# Designing a minibinder for a single-stranded DNA-binding protein

Our target is the single-stranded DNA-binding protein from Acidithiobacillus.

Target sequence: MFSKNNAEVIGFLGNDPEVRYSPSGNGVANLRVATSERRKNKDGDYEDHTEWHAVVVLGKQVEHVAKLRKGAYILVEGRLQTRKWQDKEGADRYTTEIVANRVGFLEKKSATDADNEPASEEEGF

Starting binder sequence: GGPVFYYPGWPKSIKKKIDEFFDIFYEIAGSDDDDDDDDYEDTNEAWALFDELMDFLENAPNASPEEVDRIVDKYLNEIRRLRQ

A model of the two together, with the target as the first chain:
Amino acid sequence: MFSKNNAEVIGFLGNDPEVRYSPSGNGVANLRVATSERRKNKDGDYEDHTEWHAVVVLGKQVEHVAKLRKGAYILVEGRLQTRKWQDKEGADRYTTEIVANRVGFLEKKSATDADNEPASEEEGF
Amino acid sequence: GGPVFYYPGWPKSIKKKIDEFFDIFYEIAGSDDDDDDDDYEDTNEAWALFDELMDFLENAPNASPEEVDRIVDKYLNEIRRLRQ
């Protein structure tokens, strides 16, 4: 039987990573990654829609991501995993996470570079 | 940064037990590439055990080494059971 479970997101850290270490330095890191897209609302105007992704990093890669801070621009590749837990009131809750195989650090463009518009030079009337 | 737990001068035996707990946790929660076993209930339980142990360690700074050892033994035995 064949199946495939692969998820990839490119986005920005919403918080500093939450890291827990064993005494020998092995770790578990939890990340929240924001991705955004433009969507048209009911009035026909465009607005940003943000999706939040929970990401788990296990093992040796944890030291790689532990130095990241809120706003870091990253690529995450891994597999989806849904786990069940109970909140304080005993209600079942479900969390879907990307269990990361790879985290890549990306370079942000400066705001001035991002504001360059295509030349639309056309003579005036 | 996120929470960081420091392991002060606790006995080496307690530290080794915590290390073993993490190793088994990785085996259950992170090892899914070539395993043909269907242990998804074990993954849920492993995460619950992990969260509970970390919560204890992070929120009991005044616990005696004897109490820490007892609690760590409890969680280590429970996660060992999931591996079998």

Every structure and binding outcome here is a computed prediction rather than a measurement.

Step 1. Against the starting binder, our first incumbent, the Lys15Glu variant loses on predicted affinity. Position 15, in the binder's first helix, rests against target Pro23 with either side chain. The reversed charge may matter, but the contacts don't explain the loss. We keep lysine.

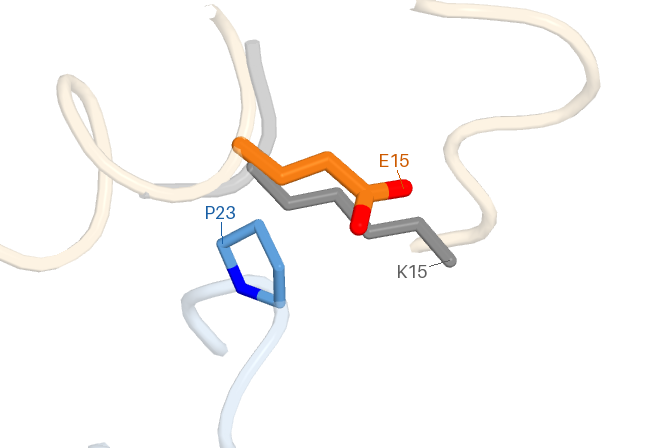
Lys15Glu beside target Pro23, with the old side chain gray, the new one orange and the target blue. Dashes in these pictures mark polar contacts in a single prediction; the text follows the consensus of the predictions, so the two can differ.

Step 2. With Asp32Trp + Phe50Val, the modelled association seems to deteriorate sharply. In the incumbent, loop residue Asp32 lies against target Arg79, while Phe50, in the second helix, covers target Arg20 and Val28. The variant cannot be placed reliably. Added bulk in the loop or the missing phenyl ring could be responsible, and we keep neither change.

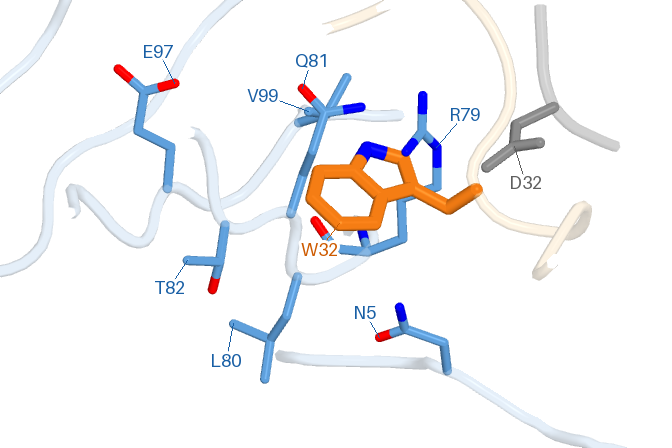
Asp32Trp, overlaid on the earlier pose, near target Arg79, Gln81 and Glu97.

Step 3. The predicted interaction between the target and the Tyr7Arg variant suffers. From the binder's opening loop, Tyr7 hydrogen-bonds to the backbone of target Tyr21 and leans on Ser22 and Pro23. Arginine finds no lasting partner, and binder Asp51 loses its salt bridge to target Arg20. New contacts from binder Tyr6 and Asp23 apparently cannot compensate, so tyrosine stays.

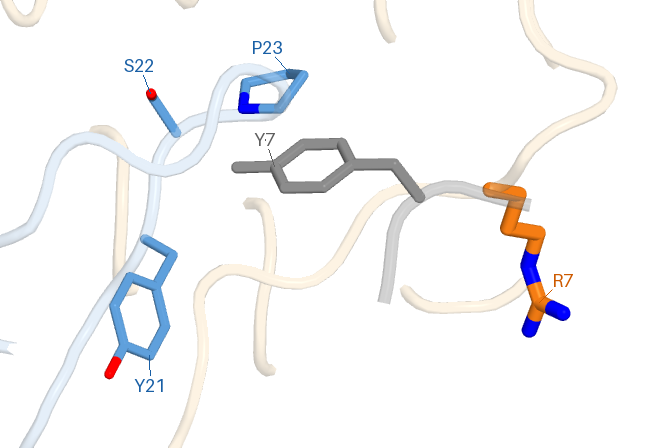
Tyr7Arg beside target Tyr21, Ser22 and Pro23.

Step 4. Asp19Phe is expected to leave the binder far less able to bind. Asp19, in the first helix, sits against target Pro23 and hydrogen-bonds to Ser22 and Ser24, including the latter's backbone. Phenylalanine is bulkier and cannot make those bonds, which plausibly explains why no convincing complex emerges. We retain aspartate.

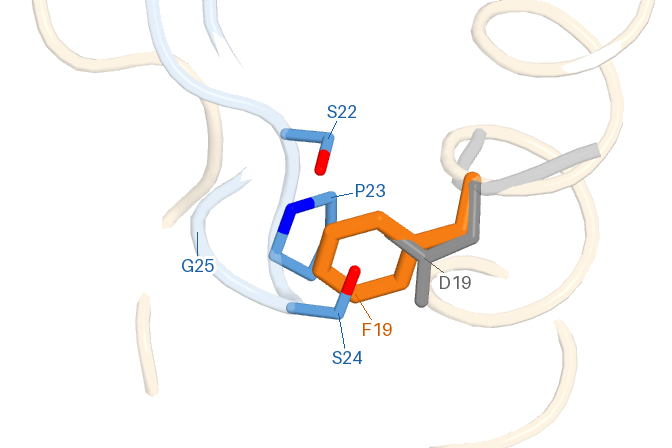
Asp19Phe, overlaid on the earlier pose, near target Ser22, Pro23 and Ser24.

Step 5. For Asp32Lys + Asn44Ser, the computed binding verdict is an improvement. Lys32 only grazes target Arg79, while Ser44, in the second helix, preserves asparagine's packing against target Arg83 and Lys84 and its bond to the Lys84 backbone. Elsewhere, binder Phe22, Tyr40 and Thr43 gain contacts with target Val28, Tyr94 and Gln81, respectively. Perhaps the helices settle more snugly, though we cannot credit either change alone. This becomes the incumbent.

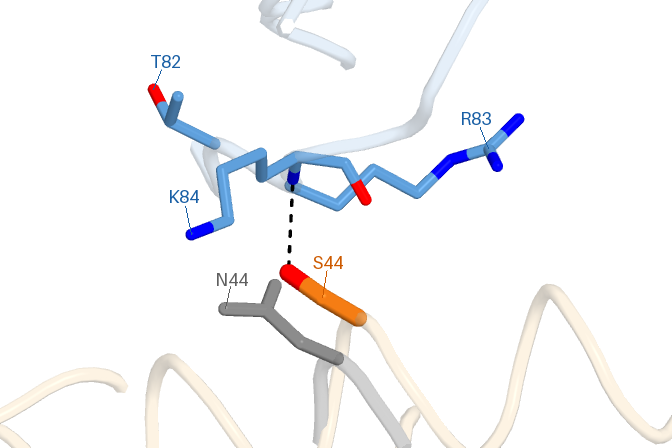
Asn44Ser beside target Thr82, Arg83 and Lys84.

Step 6. Against that incumbent, Ser44Asp + Asp51Asn loses on predicted affinity. Asp44 keeps serine's contacts, but farther along the helix, the salt bridge from position 51 to target Arg20 becomes a hydrogen bond. Binder Phe22 also lets go of target Val28, and binder Tyr40 of target Thr82 and Arg83. Lost charge pairing and looser packing may both contribute. We drop the pair.

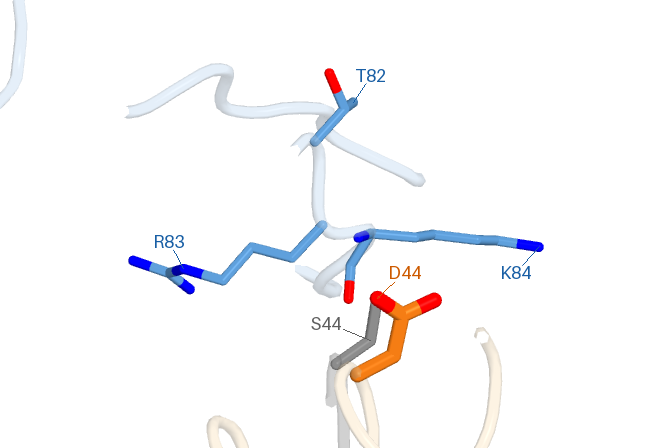
Ser44Asp beside target Thr82, Arg83 and Lys84.

Step 7. With Ile18Val + Phe25Ala, the computed association seems to deteriorate greatly. Both changes trim hydrophobic side chains in the first helix, where Ile18 meets target Pro23 and Phe25 meets target Val28. The variant's placement is uncertain, so we can only infer that it covers too little nonpolar surface. The incumbent stands.

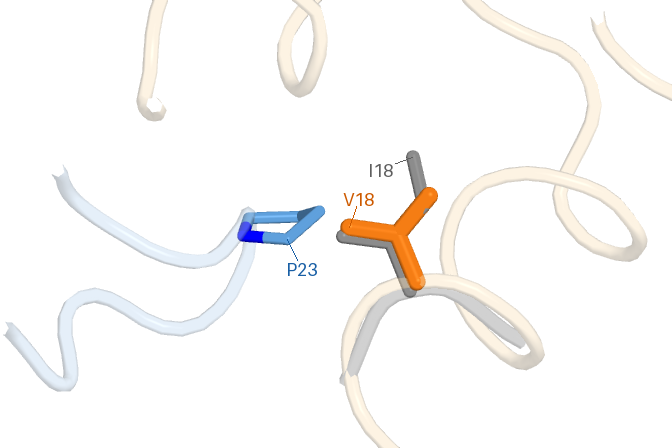
Ile18Val, overlaid on the earlier pose, near target Pro23.

Step 8. The target's predicted interaction with the Phe22Tyr + Phe50Tyr variant suffers badly. The original rings converge on target Val28 from different helices, with Phe22 also touching target Tyr21 and Ser22, and Phe50 target Arg20. The added hydroxyls may lack room or hydrogen-bond partners, but we have no dependable structure to check. Both phenylalanines stay.

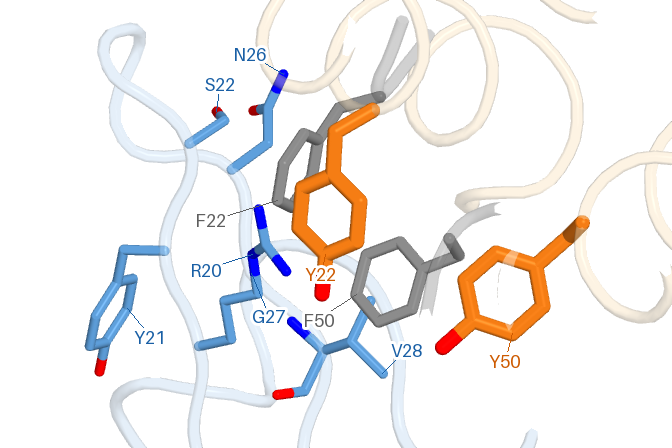
Phe22Tyr + Phe50Tyr near target Arg20, Tyr21, Ser22 and Val28.

Step 9. Tyr40Phe is predicted to leave the binder better able to bind. This second-helix ring still nestles against target Thr82, Arg83, Lys84 and Tyr94, although its hydrogen bond to the Lys84 backbone disappears. Binder Pro3 now reaches target Tyr21, and binder Phe22 target Gly27. Burying a hydroxyl means stripping away water, and perhaps that bond does not repay the cost. We carry Phe40 forward.

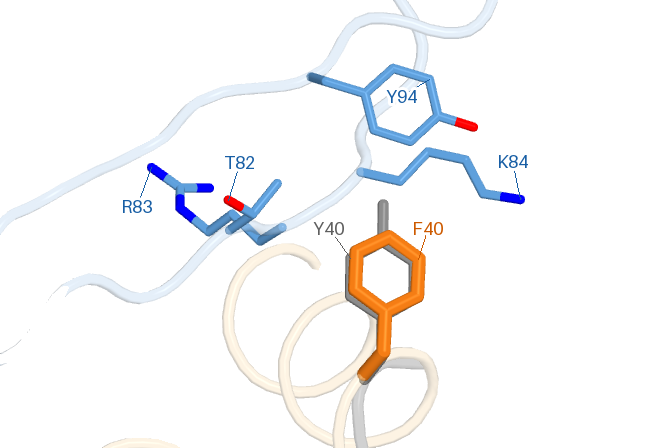
Tyr40Phe among target Thr82, Arg83, Lys84 and Tyr94.

Step 10. For Gly1Asn, the modelled binding verdict is roughly steady. Neither residue makes a persistent target contact from the binder's amino terminus. A hydrogen bond from the backbone of binder Gly30 to target Arg79 disappears without evident cost. We stay with glycine.

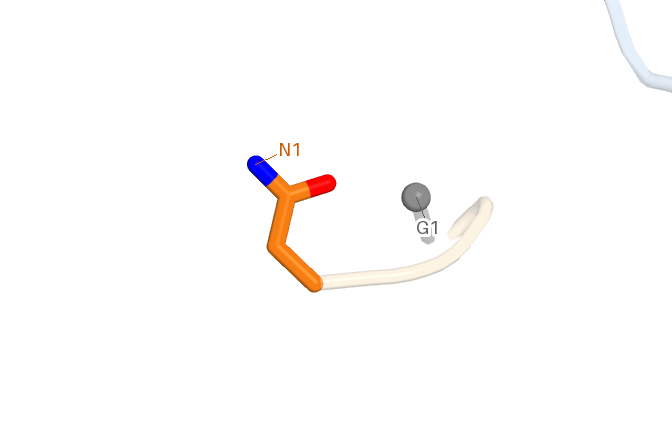
Gly1Asn, with the old binder overlaid on the new pose and no target residue near enough to draw.

Step 11. Against the incumbent, Asp19Trp + Glu58Gln loses heavily on predicted affinity. Tryptophan replaces the carboxylate that bonds to target Ser22 and Ser24, and glutamine removes a charge that pairs with target Arg20. No trustworthy arrangement emerges. The result echoes Asp19Phe, but we cannot separate out the role of Glu58Gln. Both are discarded.

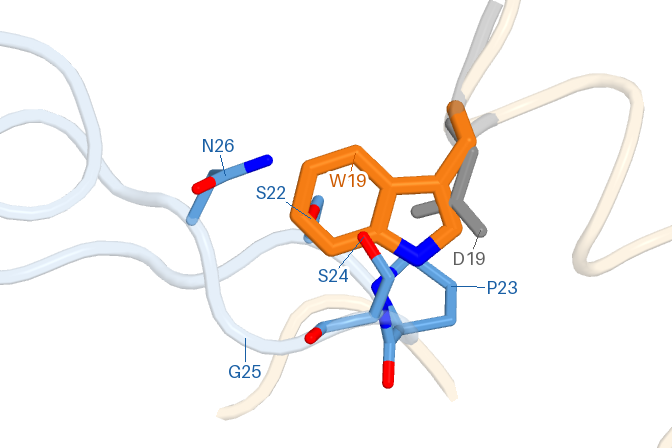
Asp19Trp, overlaid on the earlier pose, near target Ser22, Pro23 and Ser24.

Step 12. With Tyr26Ile, the modelled association seems to improve. In the first helix, isoleucine gives up tyrosine's packing and hydrogen bond at target Gly27 but still meets target Asn26, Leu58 and Gly59. Binder Phe22 gains contact with target Arg20, and binder Asp23 hydrogen-bonds to target Asn26. A more compact hydrophobic residue may let its neighbours fit better. This is our new incumbent.

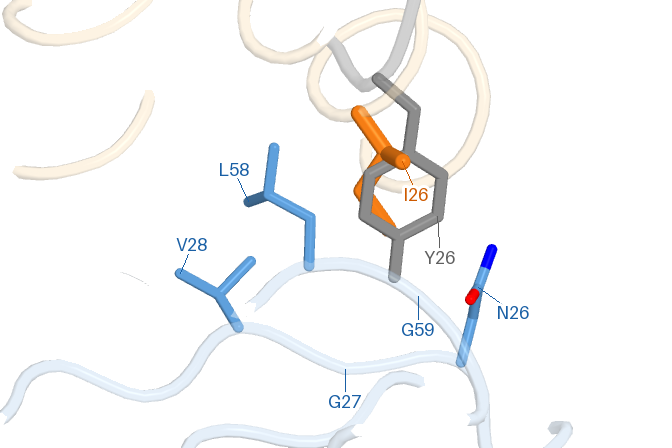
Binder Tyr26Ile beside target Asn26, Gly27, Leu58 and Gly59.

Step 13. The target's predicted interaction with the Ser31Asp + Glu66Ala variant is essentially unaffected. Loop position 31 trades a glancing contact with target Gln81 for a hydrogen bond from its own backbone to target Arg79. Position 66, in the third helix, has no regular target partner either way. The new bond brings no evident gain, and we adopt neither change.

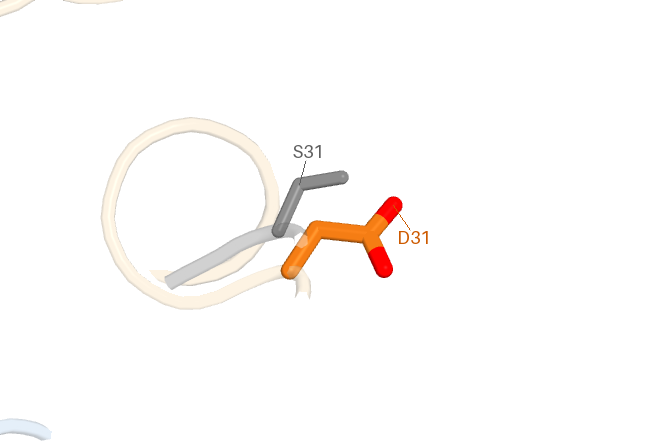
Ser31Asp, with no target residue near enough to draw.

Step 14. Gly30Gln is expected to leave the binder about as able to bind as before. At the end of the first helix, glycine just brushes target Leu58, whereas glutamine rests against it. The cost of restraining a flexible side chain may offset the added contact. Glycine remains.

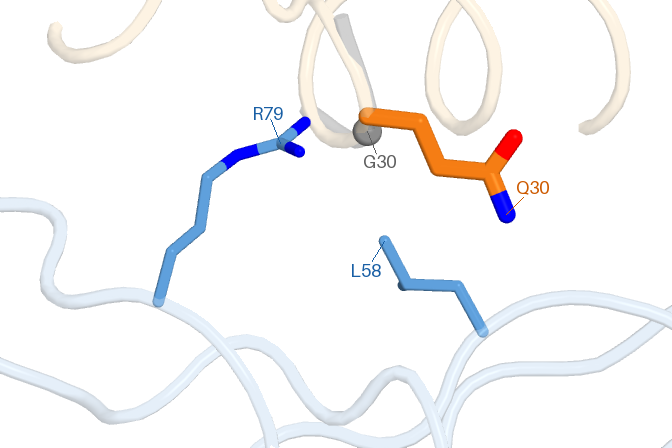
Gly30Gln near target Leu58 and Arg79.

Step 15. For Ile18Val alone, the computed binding verdict is about even. Valine is a carbon smaller yet still reaches target Pro23. That points to Phe25Ala as the likelier cause of the loss in step 7, although the surrounding binder now differs. We keep isoleucine.

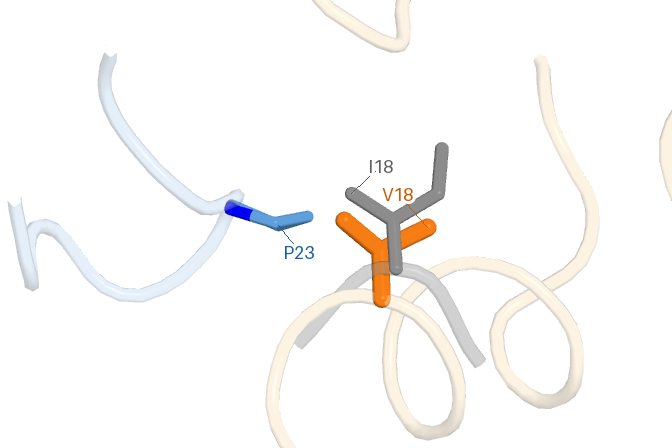
Ile18Val beside target Pro23.

Step 16. Against the incumbent, Phe22Trp + Phe50Arg loses by a wide margin on predicted affinity. Both phenylalanines lie against target Arg20 and Val28. Tryptophan may crowd that space, and arginine would bring positive charge close to Arg20, but the variant's position is too uncertain to confirm either idea. The incumbent stays.

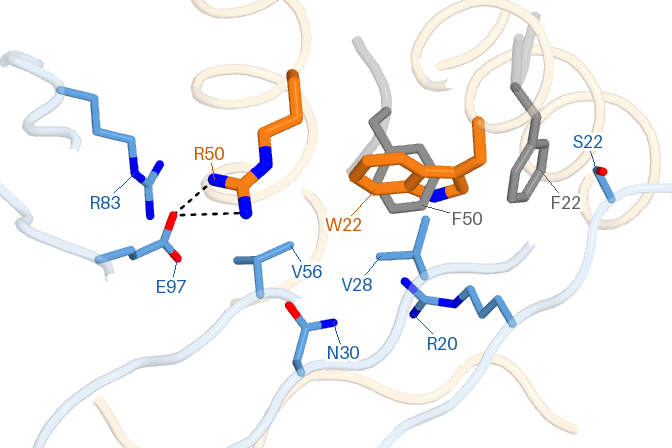
Phe22Trp + Phe50Arg near target Arg20, Ser22, Val28 and Val56.

Step 17. With Gly1Gln, the modelled association seems to hold. The terminal glycine scarcely reaches target Pro17, and glutamine has no consistent contact. As with asparagine, this position appears to contribute little, and we leave it alone.

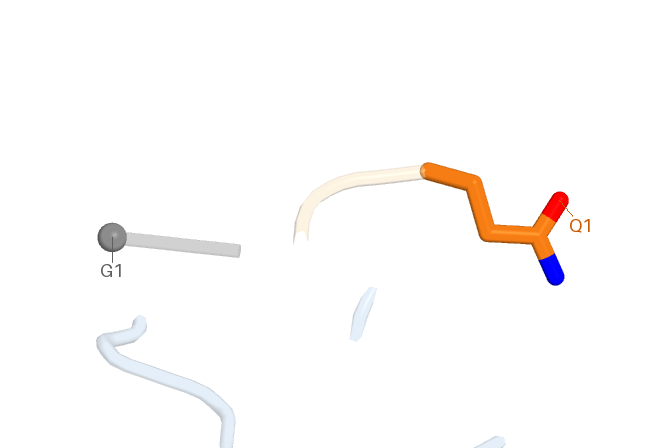
Gly1Gln, with the old binder overlaid on the new pose and no target residue near enough to draw.

Our best design, then, comes from step 12 and carries Tyr26Ile + Asp32Lys + Tyr40Phe + Asn44Ser. It is predicted to bind far better than the start, with a confidently modelled interface.

Final binder sequence: GGPVFYYPGWPKSIKKKIDEFFDIFIEIAGSKDDDDDDDFEDTSEAWALFDELMDFLENAPNASPEEVDRIVDKYLNEIRRLRQ

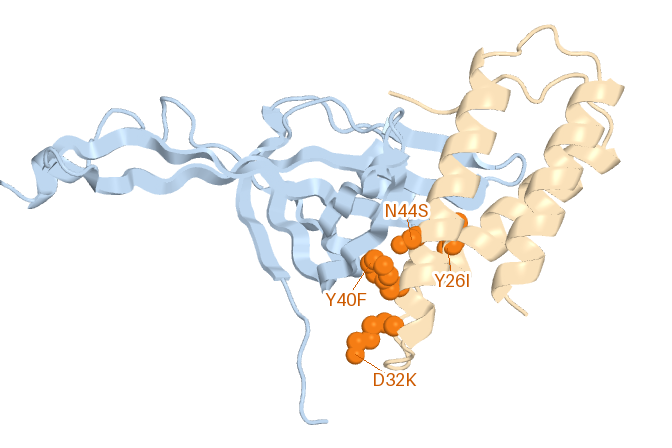
The final complex, with the target pale blue, the binder pale orange and side chains that differ from the start as orange spheres.

So what does this target want? At the centre, the predictions favor hydrophobic rings: binder Phe22, Phe25, Trp47 and Phe50 gather around target Val28. Every variant that alters this cluster fares far worse, though all carry paired changes and Trp47 is untested.

Around the target stretch from Tyr21 to Ser24, they favor tyrosine at binder position 7 and a small hydrogen-bond acceptor, aspartate, at 19. Against target Pro23, lysine is preferred to glutamate at 15, while isoleucine or valine serves at 18. Near target Arg20, they lean toward keeping the binder's acids, with Glu58 supplying the final salt bridge, though that evidence also comes from pairs.

Elsewhere, they favor nonpolar packing over tyrosine's hydrogen bonds, with binder Ile26 against target Leu58 and binder Phe40 against target Lys84 and Tyr94. Binder Lys32 and Ser44 are favored together, the serine bonding to the target's Lys84 backbone.

The predictions argue against bulky aromatics at binder position 19, arginine at 7, and shrinking, enlarging or adding polarity to the central rings. They also show little return from changing the amino terminus or adding contacts at positions 30 and 31.